Editing an antibody against 7,8-dihydroneopterin aldolase

The target is bacterial 7,8-dihydroneopterin aldolase: MPRDLVRLKNMLFHAHHGYWDEERRVGQRFEVDVELFLDVKKAAASDHIRDTIDLYKVYQSVERVVTRKQFKLVETLAEAIAATLLKKFPITEVNVCVRKPNSPVPGICDGIEVEIYRDKAGDAR

The starting antibody Fv, numbered sequentially along its heavy (H:) and light (L:) chains, is: VH: EVQLVESGGGLVQPGGSLRLSCAASGFTYSTAYMHWVRQAPGKGLEWVASIITNNGSTYYADSVKGRFTISADTSKNTAYLQMNSLRAEDTAVYYCARYEYRRRGKLSSYWGQGTLVTVSS VL: DIQMTQSPSSLSASVGDRVTITCRASQSIYNGLAWYQQKPGKAPKLLIYSASKLQSGVPSRFSGSRSGTDFTLTISSLQPEDFATYYCQQDLSPYLTFGQGTKVEIK

Every structure and binding outcome here is a model's prediction, not a laboratory measurement.

What happens if the first step changes H: tyrosine 33 to asparagine and L: aspartate 91 to glutamate?

Prediction: The modelled interaction gets much weaker, so the start remains the working design. H:Tyr33 in CDR-H1 rests against the target's Arg29, while L:Asp91 in CDR-L3 holds it with a salt bridge and a backbone hydrogen bond. Removing the ring and lengthening the acid may disturb that grip, but the model cannot place the edited antibody reliably.

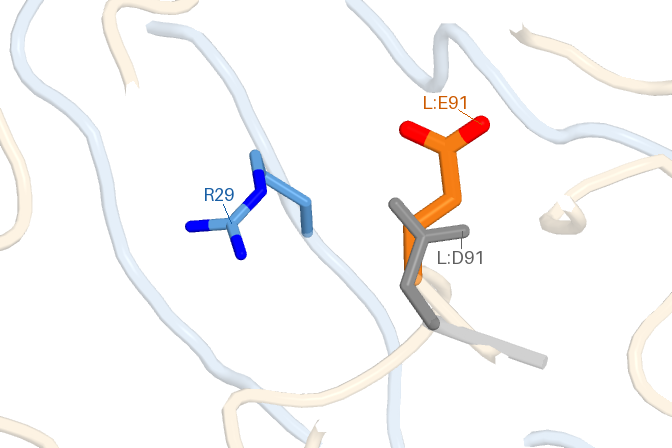
L: aspartate 91 to glutamate beside Arg29, with the old side chain gray, the new one orange and the target blue. Throughout, dashed lines are the polar contacts of just the one model drawn; some don't hold up in repeat predictions, and the text doesn't count them.

What about H: tyrosine 33 to threonine with H: asparagine 54 to histidine?

Prediction: Computed binding goes down, and both edits are dropped. In CDR-H2, H:His54 keeps the asparagine's hydrogen bond to the target's Tyr59, packs against it and also engages Leu12. H:Thr33, however, makes no lasting contact, so losing the ring beside Arg29 may outweigh those gains.

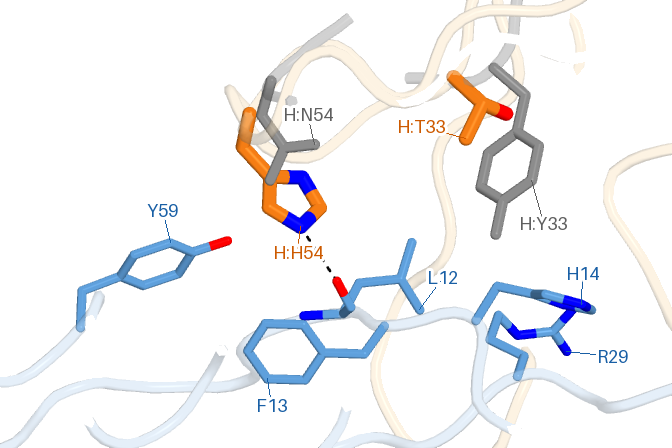
H: tyrosine 33 to threonine and H: asparagine 54 to histidine, with target Leu12, Arg29 and Tyr59.

How does the design take H: arginine 102 to lysine and L: serine 93 to threonine?

Prediction: The antibody is more likely to bind, by the model, and both edits join the working design. H:Lys102 in CDR-H3 only grazes the target's Asn10 and Glu31, as arginine did. L:Thr93 in CDR-L3 still brushes His14 and Val26, and now Arg29, while L:Ile2 loses its packing against Val26. These small shifts do not explain the gain.

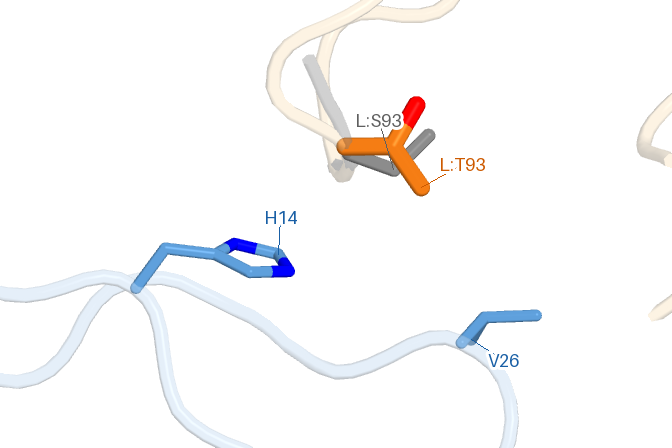
L: serine 93 to threonine near target His14 and Val26.

What follows from H: isoleucine 52 to phenylalanine and H: arginine 104 to glycine?

Prediction: The modelled interaction gets stronger, and the pair is carried forward. H:Phe52 in CDR-H2 reaches the target's Leu12, a hydrophobic partner the isoleucine did not hold, and H:Thr31 settles there too. H:Gly104 keeps the backbone hydrogen bond to Glu31 but gives up Arg99 and the Glu113 salt bridge. H:Arg103 takes over that bridge, releasing Asp33. Better packing or a less crowded CDR-H3 could be responsible.

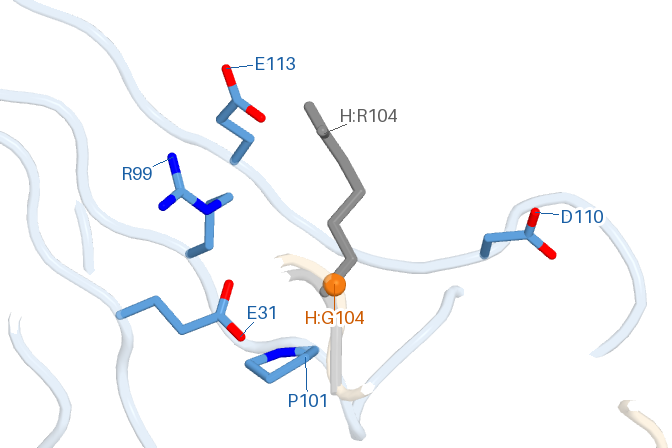
H: arginine 104 to glycine, with target Glu31, Arg99 and Glu113.

Where do H: tyrosine 101 to aspartate and L: lysine 53 to histidine lead?

Prediction: Computed binding falls sharply, and neither edit stays. H:Tyr101 in CDR-H3 lies against the target's Arg29, whereas L:Lys53 in CDR-L2 only skims Asp110. An acid might seem a natural partner for arginine, but it lacks the ring's broad surface. No dependable pose emerges to test that explanation.

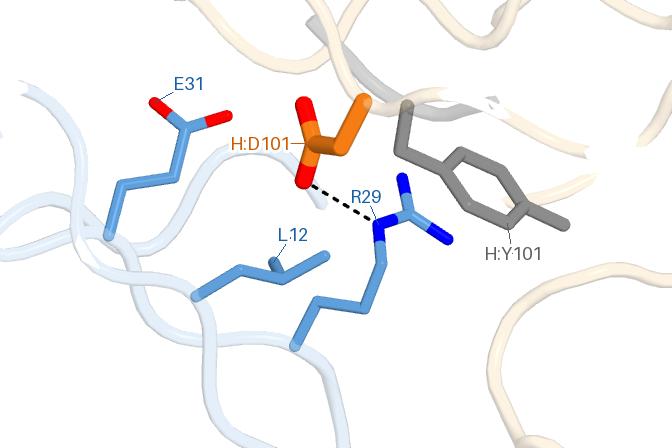
H: tyrosine 101 to aspartate, with target Leu12, Arg29 and Glu31.

And H: asparagine 54 to arginine with H: glycine 105 to threonine?

Prediction: This version is far less likely to bind, by the model, and is set aside. H:Arg54 packs against the target's Tyr59, which the asparagine now only brushes. In CDR-H3, H:Thr105 meets Pro101 but loses glycine's backbone hydrogen bond to Glu31, and L:Asn31 lets go of Asn102 and Pro104. A side chain that branches so near the backbone may distort CDR-H3.

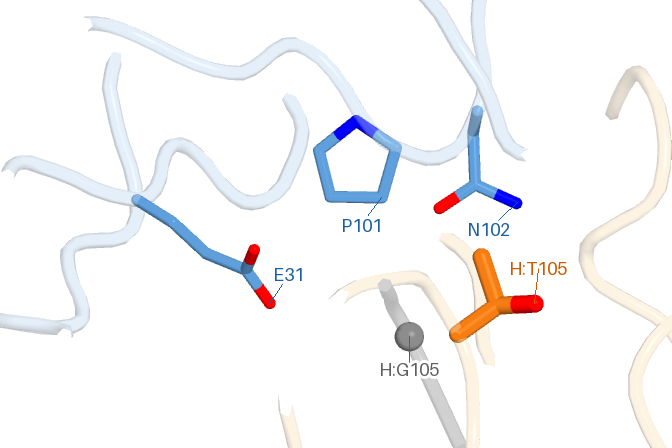
H: glycine 105 to threonine among target Glu31, Pro101 and Asn102.

What comes of H: tyrosine 101 to glutamine and L: serine 28 to histidine?

Prediction: A much weaker modelled interaction leaves the working design unchanged. H:Gln101 still packs against the target's Arg29 and even hydrogen-bonds to it, while L:His28 in CDR-L1 grazes Glu22 as serine did. L:Asn31 again loses its hold. The edited residues' contacts do not explain the drop, though the flat aromatic ring may matter more than simply touching Arg29.

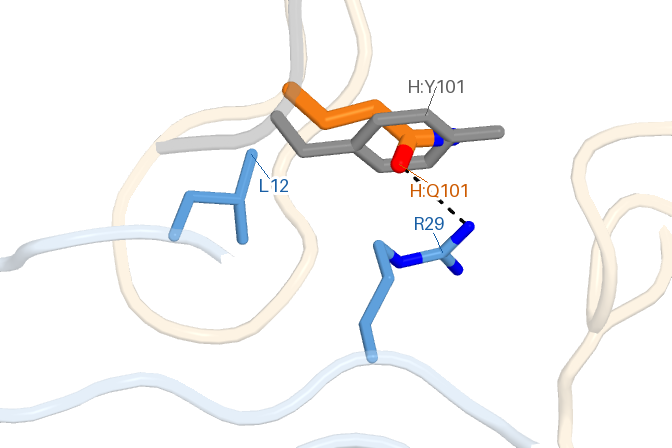
H: tyrosine 101 to glutamine beside target Leu12 and Arg29.

How about H: threonine 31 to aspartate and H: tyrosine 101 to proline?

Prediction: Computed binding drops steeply, so both are discarded. H:Asp31 in CDR-H1 leaves the target's Leu12, a poor partner for a charge, and only brushes Tyr59. H:Pro101 shifts from Arg29 to Leu12, which H:Phe52 no longer contacts, and H:Leu107 moves against Arg29. Every replacement of H:Tyr101 so far points to the ring's value, although each came with another edit.

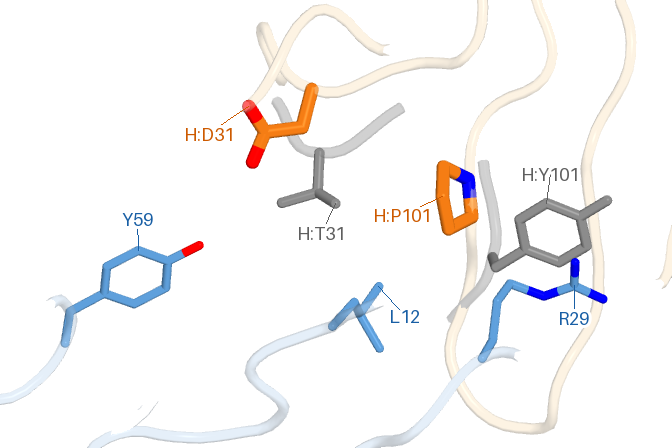
H: threonine 31 to aspartate and H: tyrosine 101 to proline, with target Leu12, Arg29 and Tyr59.

What is the effect of H: arginine 103 to tyrosine and L: asparagine 31 to valine?

Prediction: The modelled interaction holds about level, and the edits are not adopted. H:Tyr103 still packs against the target's Arg99, shedding both the like-charge repulsion there and the Glu113 salt bridge, changes that may cancel. L:Val31 in CDR-L1 keeps the Pro104 contact and adds packing against Asn102. The hydrogen bond to Asn102 survives, being between backbones.

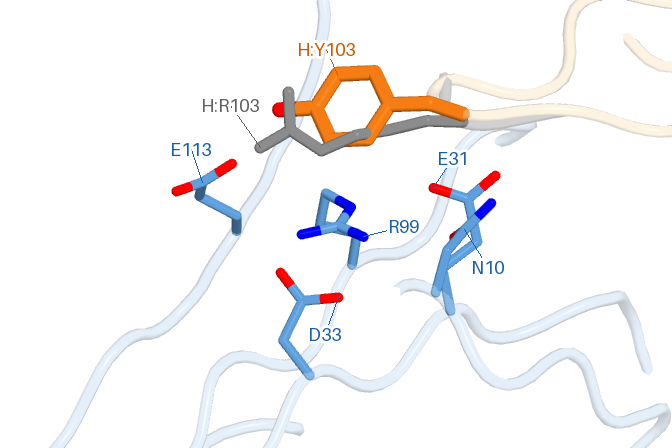
H: arginine 103 to tyrosine, with target Arg99 and Glu113.

What do H: glycine 105 to asparagine and L: tyrosine 95 to tryptophan do?

Prediction: Computed binding goes up, and both enter the working design. H:Asn105 preserves the backbone hydrogen bond to the target's Glu31, rests against Pro101, and adds hydrogen bonds to Arg29 and Asn102. A small amide, able to donate and accept, suits these polar neighbors. L:Trp95 in CDR-L3 just reaches His14 and Val26, where tyrosine had no stable contact. L:Asn31 loosens, while L:Tyr30 picks up Pro104. The asparagine looks the likelier contributor, but is not tested alone.

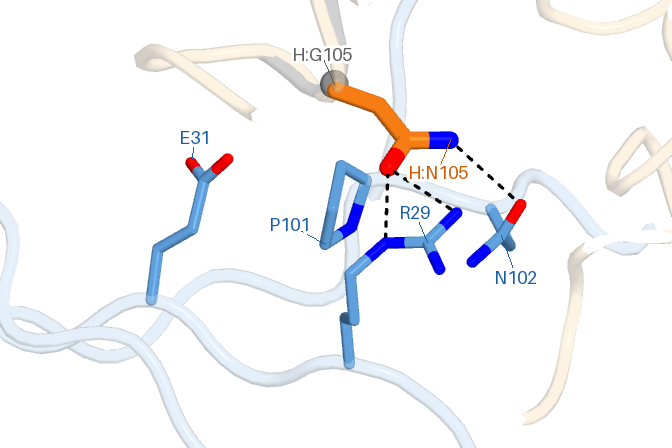
H: glycine 105 to asparagine among target Arg29, Glu31, Pro101 and Asn102.

What if H: arginine 103 to tyrosine is paired with L: threonine 93 to valine?

Prediction: The model finds binding less likely, and the pair is left out. H:Tyr103 again keeps the target's Arg99 and forfeits Glu113. L:Thr93 by now packs against His14 and Val26, but valine, similar in shape and lacking the hydroxyl, retains only Val26. L:Leu92 also loses Gln28, and H:Thr31 loses Leu12. Since the tyrosine was tolerated earlier, suspicion falls on the valine, though the surrounding design has changed.

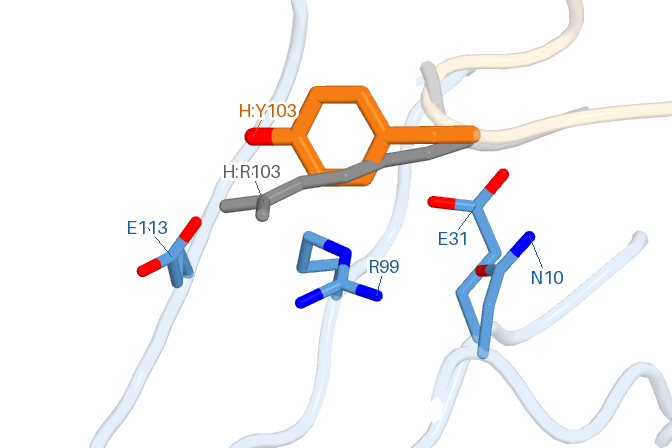
H: arginine 103 to tyrosine near target Glu31, Arg99 and Glu113.

How do H: tyrosine 33 to methionine and H: asparagine 105 to histidine fare?

Prediction: The modelled interaction weakens greatly, and neither is kept. H:Tyr33 now only skims the target's His14, and methionine finds no steady partner. H:His105 keeps Pro101 and turns toward Asp110, abandoning the hydrogen bonds to Arg29, Asn102 and Glu31. H:Gly104 loses Glu31 as well. The ring may be too bulky here, and new contacts with Asn10, Leu12 and Asp33 apparently do not compensate.

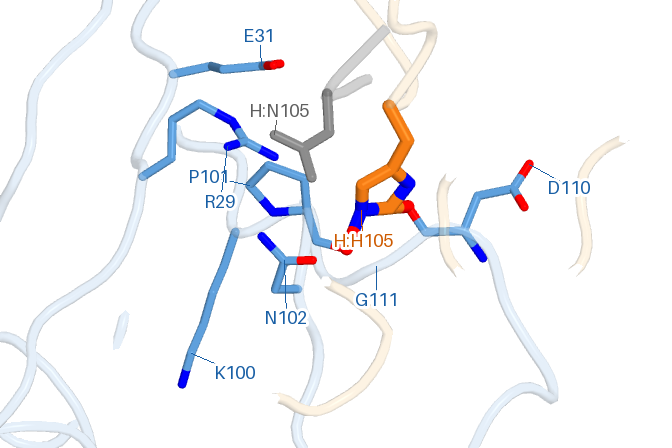
H: asparagine 105 to histidine, with target Arg29, Glu31, Asn102 and Asp110.

What about H: tyrosine 29 to threonine and L: asparagine 31 to leucine?

Prediction: Computed binding is essentially unchanged, and so the working design stands. In CDR-H1, H:Thr29 gives up only a faint contact with the target's Asn10. L:Leu31 turns a light touch on the target's loop into packing against Asn102 and Pro104, plus a backbone hydrogen bond to Asn102. As with valine, a hydrophobic residue seems acceptable here without clear benefit.

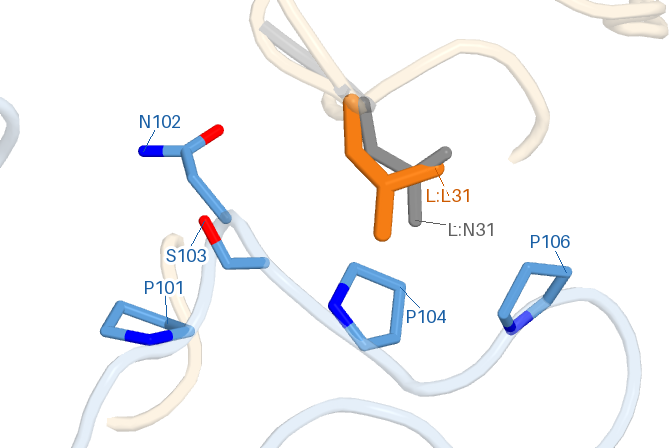
L: asparagine 31 to leucine beside target Asn102 and Pro104.

What happens with H: arginine 103 to phenylalanine and L: leucine 92 to phenylalanine?

Prediction: Binding becomes much less likely, by the model, and both edits are rejected. H:Phe103 packs against the target's Asn10 and Arg99 without the Glu113 salt bridge. L:Phe92 in CDR-L3 keeps Gln28 and Asn102 and adds Val26. Elsewhere, H:Thr31 leaves Leu12, and hydrogen bonds break between H:Asn55 and Glu63 and between H:Tyr101 and Arg29. The larger ring at L:92 may nudge the antibody out of position.

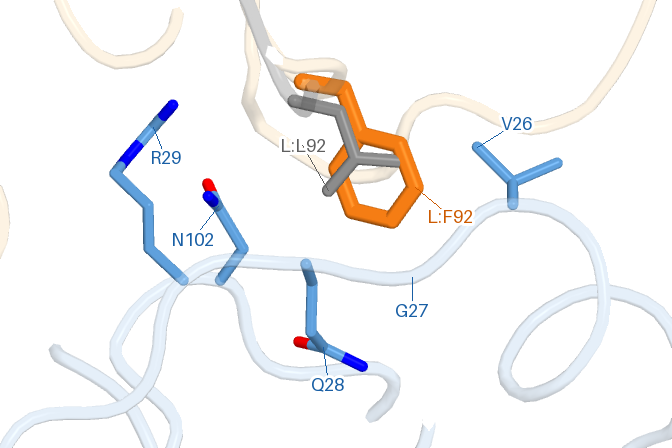
L: leucine 92 to phenylalanine, with target Val26, Gln28 and Asn102.

The best design overall comes from step ten and carries H:Phe52, H:Lys102, H:Gly104, H:Asn105, L:Thr93 and L:Trp95. Its predicted binding is far stronger than the start's, with moderate confidence in the interface.

Its sequence is: VH: EVQLVESGGGLVQPGGSLRLSCAASGFTYSTAYMHWVRQAPGKGLEWVASIFTNNGSTYYADSVKGRFTISADTSKNTAYLQMNSLRAEDTAVYYCARYEYKRGNKLSSYWGQGTLVTVSS VL: DIQMTQSPSSLSASVGDRVTITCRASQSIYNGLAWYQQKPGKAPKLLIYSASKLQSGVPSRFSGSRSGTDFTLTISSLQPEDFATYYCQQDLTPWLTFGQGTKVEIK

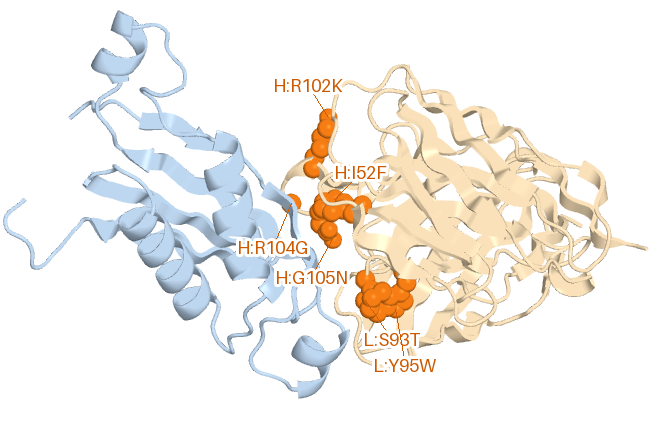
The whole final complex, with the target pale blue, the antibody pale orange and side chains that differ from the start as orange spheres.

The predictions favor surrounding the target's Arg29 with an aromatic ring at H:101, a short acid at L:91 and a small amide at H:105. They favor backbone hydrogen bonds from H:104 and H:105 to the strand residue Glu31, phenylalanine at H:52 against Leu12, and threonine at L:93 against His14 and Val26. Around that core, H:Arg103 pairs with Glu113, L:Lys53 with Asp110, and L:Tyr30 covers the loop from Asn102 to Pro104.

With the caveat that all edits came in pairs, the predictions argue against replacing H:Tyr101 or H:Tyr33, putting threonine or histidine at H:105, and enlarging L:Leu92. Extra contacts elsewhere do not appear to repay a loosened hold on Arg29 and Glu31.